Scientist: This site on cysteine dioxygenase from Pseudomonadota mixes greasy side chains with acidic and polar ones. How can a helical minibinder of 68 residues cover the former without stranding the latter?

The target is MQASQSLDTFINGMTSLVDMHGDNEKEILQQGRVLLAELIADDSWLADEYRQGSADAYRQYLLYLDPQSRFSVVSFVWGPGQKTPVHDHTVWGMVGVMNGRELCEEFSIDFETGDLLKTGEHLIDPGGIDLVSPTIGDVHRVSNALDDRDSISIHVYGADIGRTSRHIFEENGSVKTFISGYSND

The starting binder is MIDYDRMSDEEVERLVREFLGMSRAERRALIQEVFDAAFRAYAEPGADRAQAARAYNLWLRLYRLAQQ

Colleague: Its second and third helices face the site, and each round is compared with the parent, the best design so far. All structures and binding effects here are computed, not measured.

Scientist: Does changing Ala38 to Val improve or worsen predicted binding?

Colleague: Neither; it looks neutral. This second-helix position makes no steady target contact with either side chain. The parent stays.

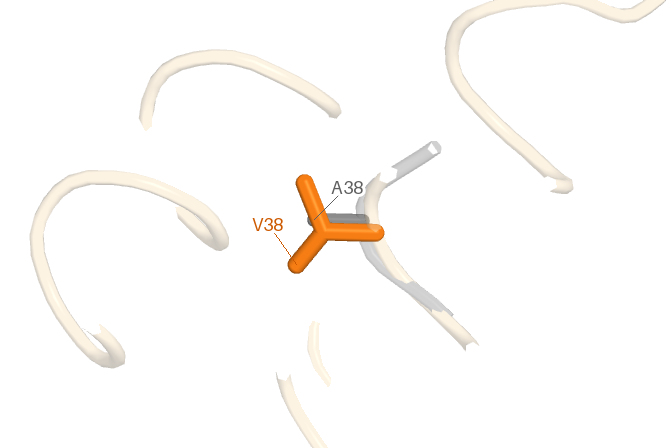
Ala38 to Val, with no target residue near enough to draw; close-ups show old side chains gray, new ones orange and target residues blue. In every panel, a dashed line is a polar contact in that particular model; only those that persist from model to model count as bonds in the text.

Scientist: Is binding gained or reduced with Arg49 to Lys and Gln67 to Phe?

Colleague: It is predicted to be unchanged, so neither is kept. In the third helix, position 49 moves from target Glu112 to Gly114. Phe67 rests against target Asp23, giving up glutamine's hydrogen bonds to the Asp23 and Glu25 backbone, which therefore seem dispensable.

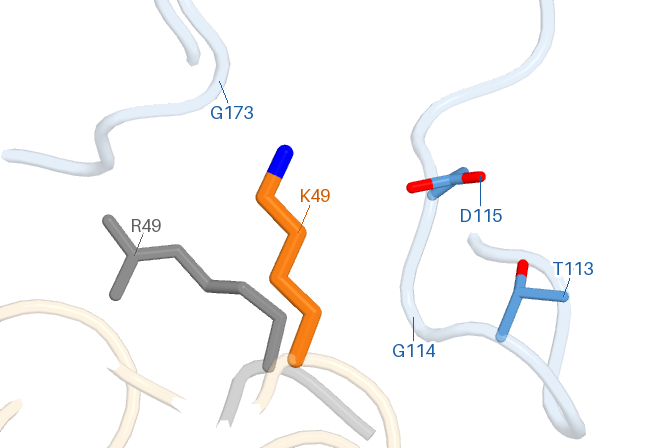
Arg49 to Lys near target Thr113, Gly114 and Asp115, with the old binder overlaid on the new pose.

Scientist: Are Ser8 to Asp and Phe35 to Tyr worth making?

Colleague: Probably; a gain is predicted, and both are kept. Loop position 8 has no steady target contact. In the second helix, Tyr35 retains the ring's packing against target Thr90 and His167, while its hydroxyl reaches Asp88. That hydrogen bond is the likelier cause, though the mutations came together.

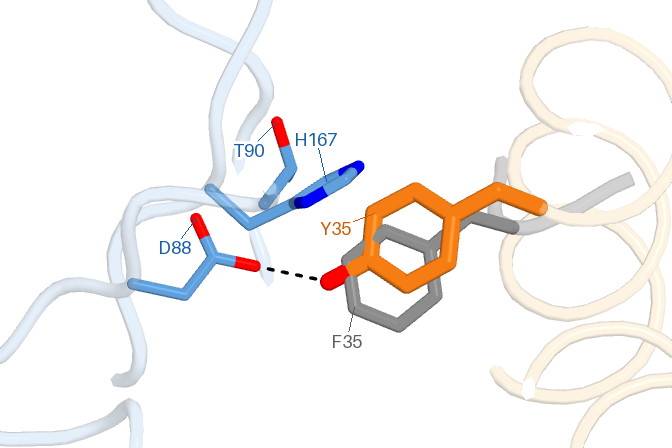
Phe35 to Tyr beside target Asp88, Thr90 and His167.

Scientist: Does the variant with Tyr42 to Pro and Arg64 to Trp show enhanced affinity?

Colleague: No, predicted affinity is diminished, and the parent stands. Tyr42 lies against target Phe111, Gly114 and Val175 and hydrogen-bonds to the Gly114 backbone. Proline loses all this and may distort the second helix. Trp64 forfeits only a faint contact with target Thr135, so I suspect the proline.

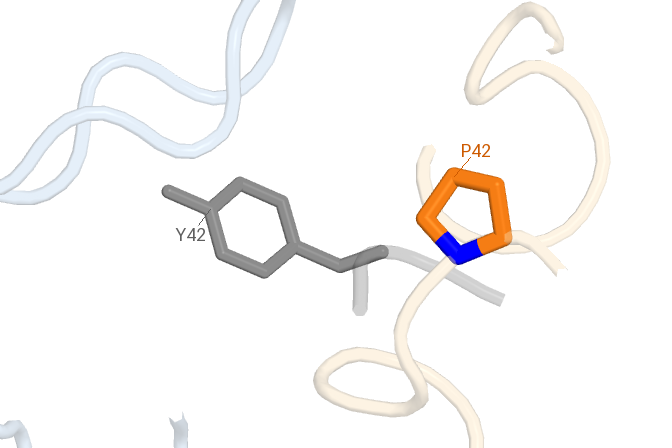
Tyr42 to Pro, with the old binder overlaid on the new pose and no target residue near enough to draw.

Scientist: If the parent acquires Phe39 to Lys and Tyr56 to Trp, which way would binding move?

Colleague: Sharply downward, most likely; no reliable complex is predicted, and both are dropped. Phe39 nestles among target Phe111, His167, Phe169 and Val175, where burying a charge should be costly. Tyr56 also leans on Phe111, so the bulkier tryptophan may contribute.

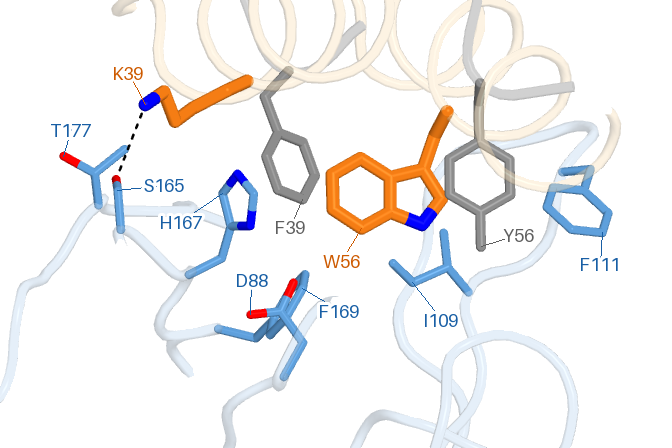
Phe39 to Lys and Tyr56 to Trp, with target residues including Phe111, His167 and Phe169.

Scientist: Do Arg49 to Lys and Ala52 to Val bring about stronger binding?

Colleague: No, modelled binding matches the parent, which stays. Lys49 still lies against target Glu112, and Val52, nearby in the third helix, against Phe111. These conservative swaps add no new partners.

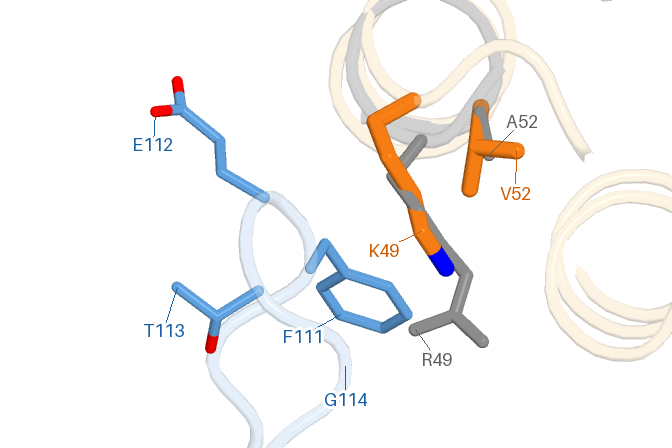
Arg49 to Lys and Ala52 to Val beside target Phe111 through Gly114.

Scientist: Can you tell me whether Ala52 to Leu with Tyr56 to Arg improves or worsens binding?

Colleague: Neither, by prediction, so they are set aside. Leu52 loses alanine's contact with target Phe111, while Arg56 lies against that ring as tyrosine did. Position 56 apparently need not be aromatic.

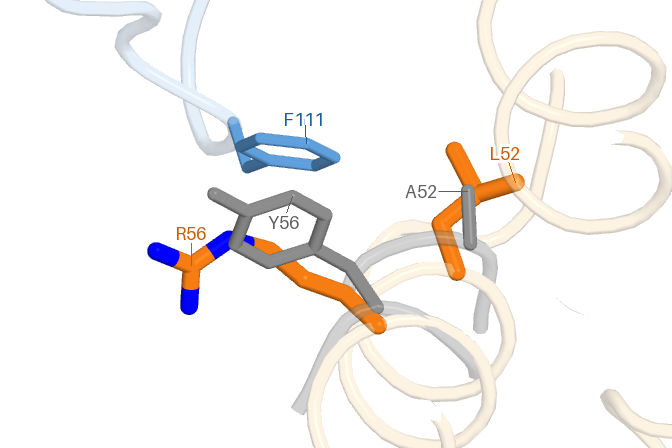
Tyr56 to Arg and Ala52 to Leu near target Phe111.

Scientist: Is binding gained or reduced with Ala53 to Ser and Tyr63 to Phe?

Colleague: Greatly reduced in the prediction, with no trustworthy placement, so the parent remains. In the third helix, Tyr63 packs against target Glu25, Pro134 and Thr135 and hydrogen-bonds to Glu25, which phenylalanine cannot do. That may explain it, but Ala53, which grazes target Phe111, changes too.

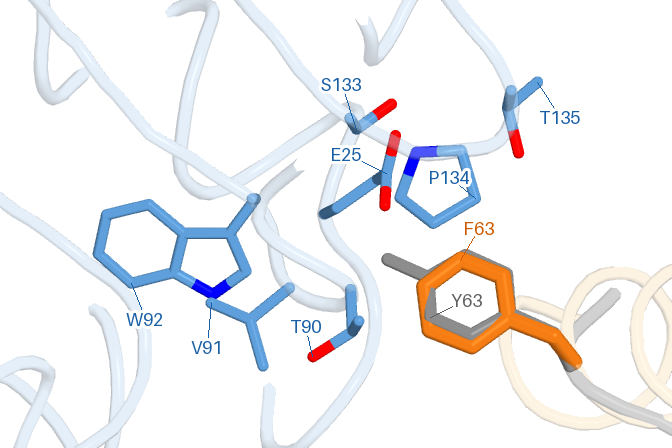
Tyr63 to Phe, with target residues including Glu25, Pro134 and Thr135.

Scientist: What about Gln32 to Arg with Tyr56 to Arg? Worth it?

Colleague: Probably, yes; binding is predicted to rise, and this becomes the parent. Gln32, in the second helix, only brushes target Ser165, whereas the longer arginine hydrogen-bonds to that backbone and to Thr90. Binder Tyr35 gains a hydrogen bond to target His167, though binder positions 39 and 56 lose Phe111. Arg32 looks the likelier contributor, but is not isolated.

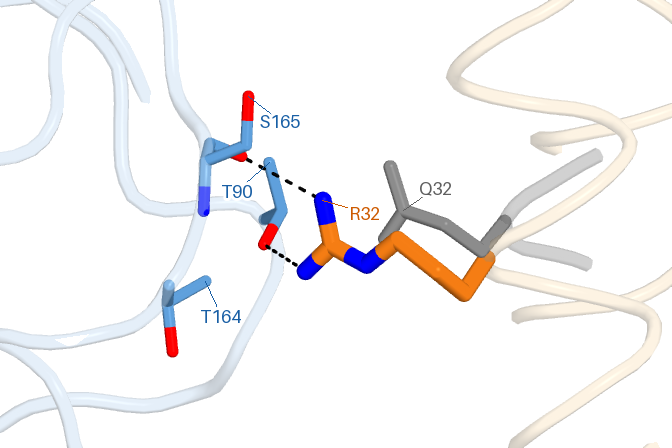
Gln32 to Arg beside target Thr90, Thr164 and Ser165.

Scientist: Does the Phe39 to Ile variant show enhanced affinity over that parent?

Colleague: Yes, predicted affinity is enhanced, and this lone mutation carries forward. In this parent, Phe39 touches target His167, Val175 and Lys176. Isoleucine trades Lys176 for Phe111 and Phe169, suggesting that a compact, branched side chain fits this hydrophobic patch better. Binder Tyr35 settles against target Asp88 and loses its His167 hydrogen bond.

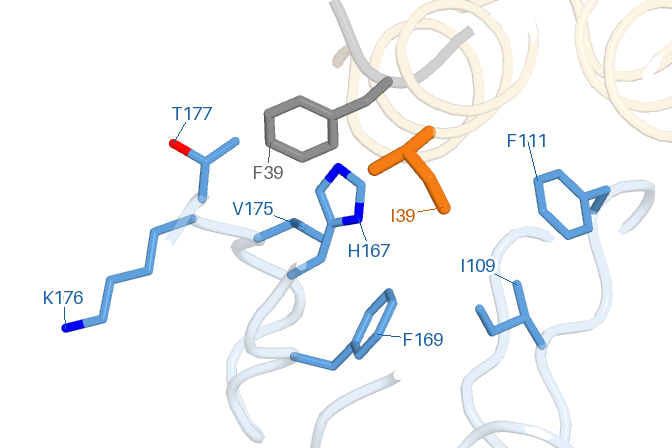
Phe39 to Ile amid target residues including Phe111, His167, Phe169 and Val175.

Scientist: Suppose the parent acquires Arg28 to Pro and Arg56 to Tyr. Where does binding go?

Colleague: Downward, the prediction says, so neither survives. Arg28 forms a salt bridge with target Asp23 and a hydrogen bond to the Gly158 backbone. Proline loses both and may bend the second helix. Position 56 moves from target Phe111 to Ile109 as the whole binder shifts, and new polar contacts elsewhere apparently fail to compensate.

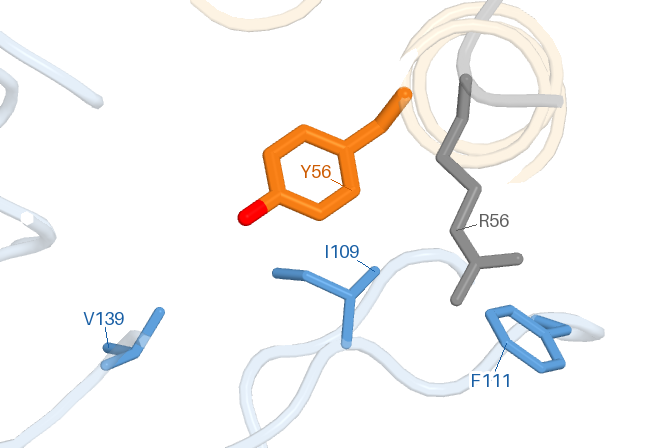
Arg56 to Tyr near target Ile109, Phe111 and Val139.

Scientist: Do Arg28 to Lys and Ala52 to Asp bring about stronger binding?

Colleague: No, predicted binding weakens severely, leaving no dependable pose, and both are discarded. Lysine keeps the charge but may not span target Asp23 and Gly158 as arginine does. Asp52 puts an acid where alanine skims target Phe111. Either could be responsible.

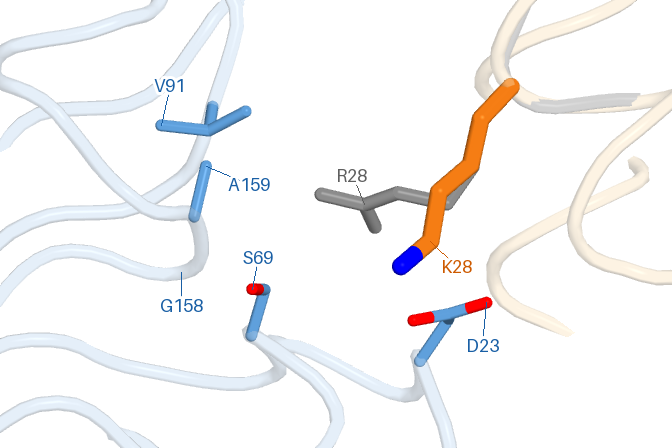
Arg28 to Lys near target Asp23, Gly158 and Ala159, with the variant overlaid on the earlier pose.

Scientist: Does Ile39 to Tyr with Ala66 to Lys improve or worsen things?

Colleague: It worsens predicted binding greatly, and the parent holds. Tyr39 keeps target Phe111, His167 and Phe169 but loses Val175; a large ring with a hydroxyl may fit poorly there. Lys66, like alanine, only grazes target Asp23, while neighbouring binder Gln67 loses its hydrogen bond to that backbone.

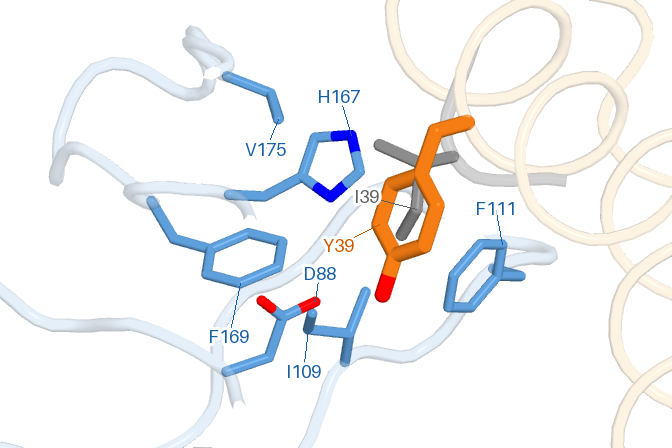
Ile39 to Tyr amid target residues including Phe111, His167, Phe169 and Val175.

Scientist: Is binding gained or reduced with Asp3 to Arg and Trp59 to Tyr?

Colleague: Gained, according to the prediction, and both join the parent. Loop position 3 makes no steady target contact. Tyr59, in the third helix, lies against target Pro134 as tryptophan did, and binder Ala53 picks up target Glu112. These contacts do little to explain the gain.

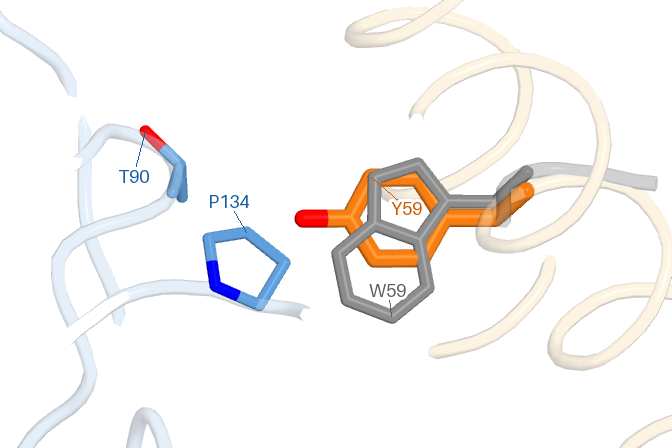
Trp59 to Tyr beside target Thr90 and Pro134.

Scientist: I am thinking about Arg40 to Glu and Ala52 to Thr. Worth it?

Colleague: Probably not; binding is predicted to fall steeply, and we keep the parent. The binder adopts a different pose. Position 40, in the second helix, has no steady target contact before or after, and Thr52 loses only a glancing touch on target Phe111, so the contacts leave the cause unclear.

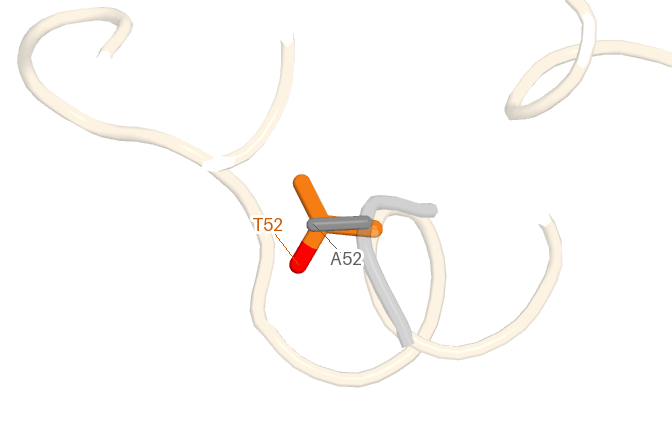
Ala52 to Thr, with the old binder overlaid on the new pose and no target residue near enough to draw.

Scientist: Does the variant with Arg14 to Ala and Arg40 to Glu show enhanced affinity?

Colleague: No, computed affinity is diminished, and neither is adopted. Position 14, in the first helix, also lacks steady target contact, although binder Arg64 loses target Thr135. Both variants with Glu40 decline, perhaps because added negative charge suits this acidic site poorly.

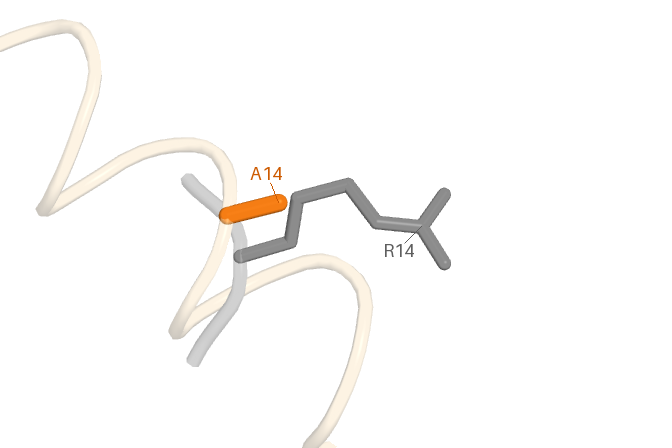
Arg14 to Ala, with no target residue near enough to draw.

Scientist: With Asp36 to Met and Arg49 to Trp, which direction would binding move?

Colleague: Far downward, most likely, with no credible complex predicted, so the parent stays. Asp36 only brushes target His167, but Arg49 lies along target Phe111, Glu112 and Gly114. A rigid, bulky ring may not fit where flexible arginine and lysine do, though methionine could share the blame.

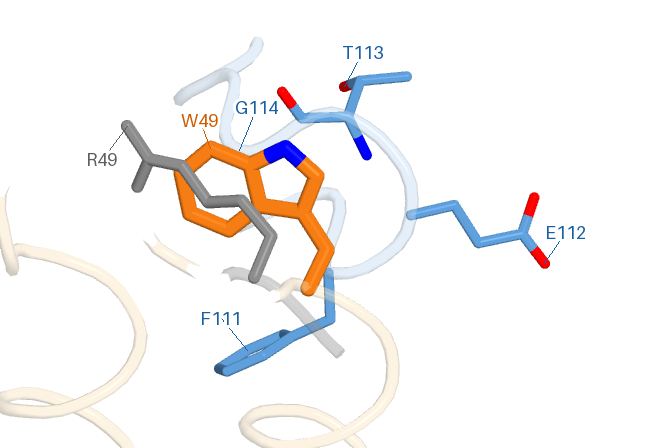
Arg49 to Trp beside target Phe111 through Gly114.

Scientist: Which design comes out best overall?

Colleague: The one carrying Asp3 to Arg, Ser8 to Asp, Gln32 to Arg, Phe35 to Tyr, Phe39 to Ile, Tyr56 to Arg and Trp59 to Tyr. It is predicted to bind far better than the start, with a confidently modelled interface.

Its sequence is MIRYDRMDDEEVERLVREFLGMSRAERRALIREVYDAAIRAYAEPGADRAQAARARNLYLRLYRLAQQ

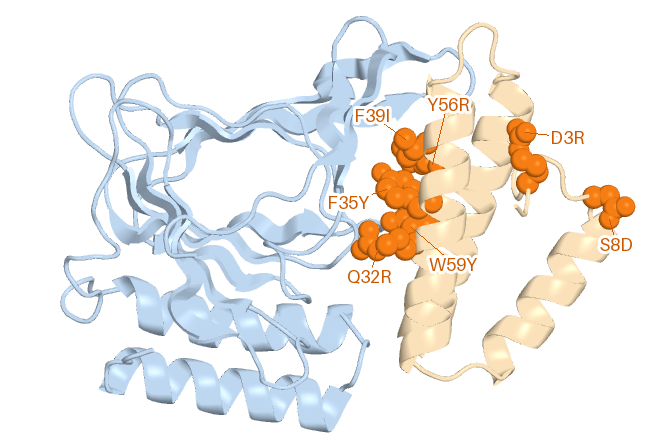
The final complex, with the target pale blue, the binder pale orange and side chains that differ from the start as orange spheres.

Scientist: So what does this target want from a binder?

Colleague: The predictions favor a hydrophobic centre ringed by hydrogen bonds. Binder Ile39 and Tyr42 cover the patch around target Phe111 and Val175, and Tyr59 covers Pro134. Binder Tyr35 and Tyr63 offer hydroxyls to target Asp88 and Glu25. Binder Arg24 and Arg28 pair with target Asp23, Arg32 reaches Thr90 and the Ser165 backbone, and position 49 suits a flexible, basic side chain.

The predictions disfavor proline in the second helix, lysine or tyrosine at 39, polar residues at 52, glutamate at 40, tryptophan at 49 and losing the hydroxyl at 63. Those warnings all come from paired mutations, so each remains an inference.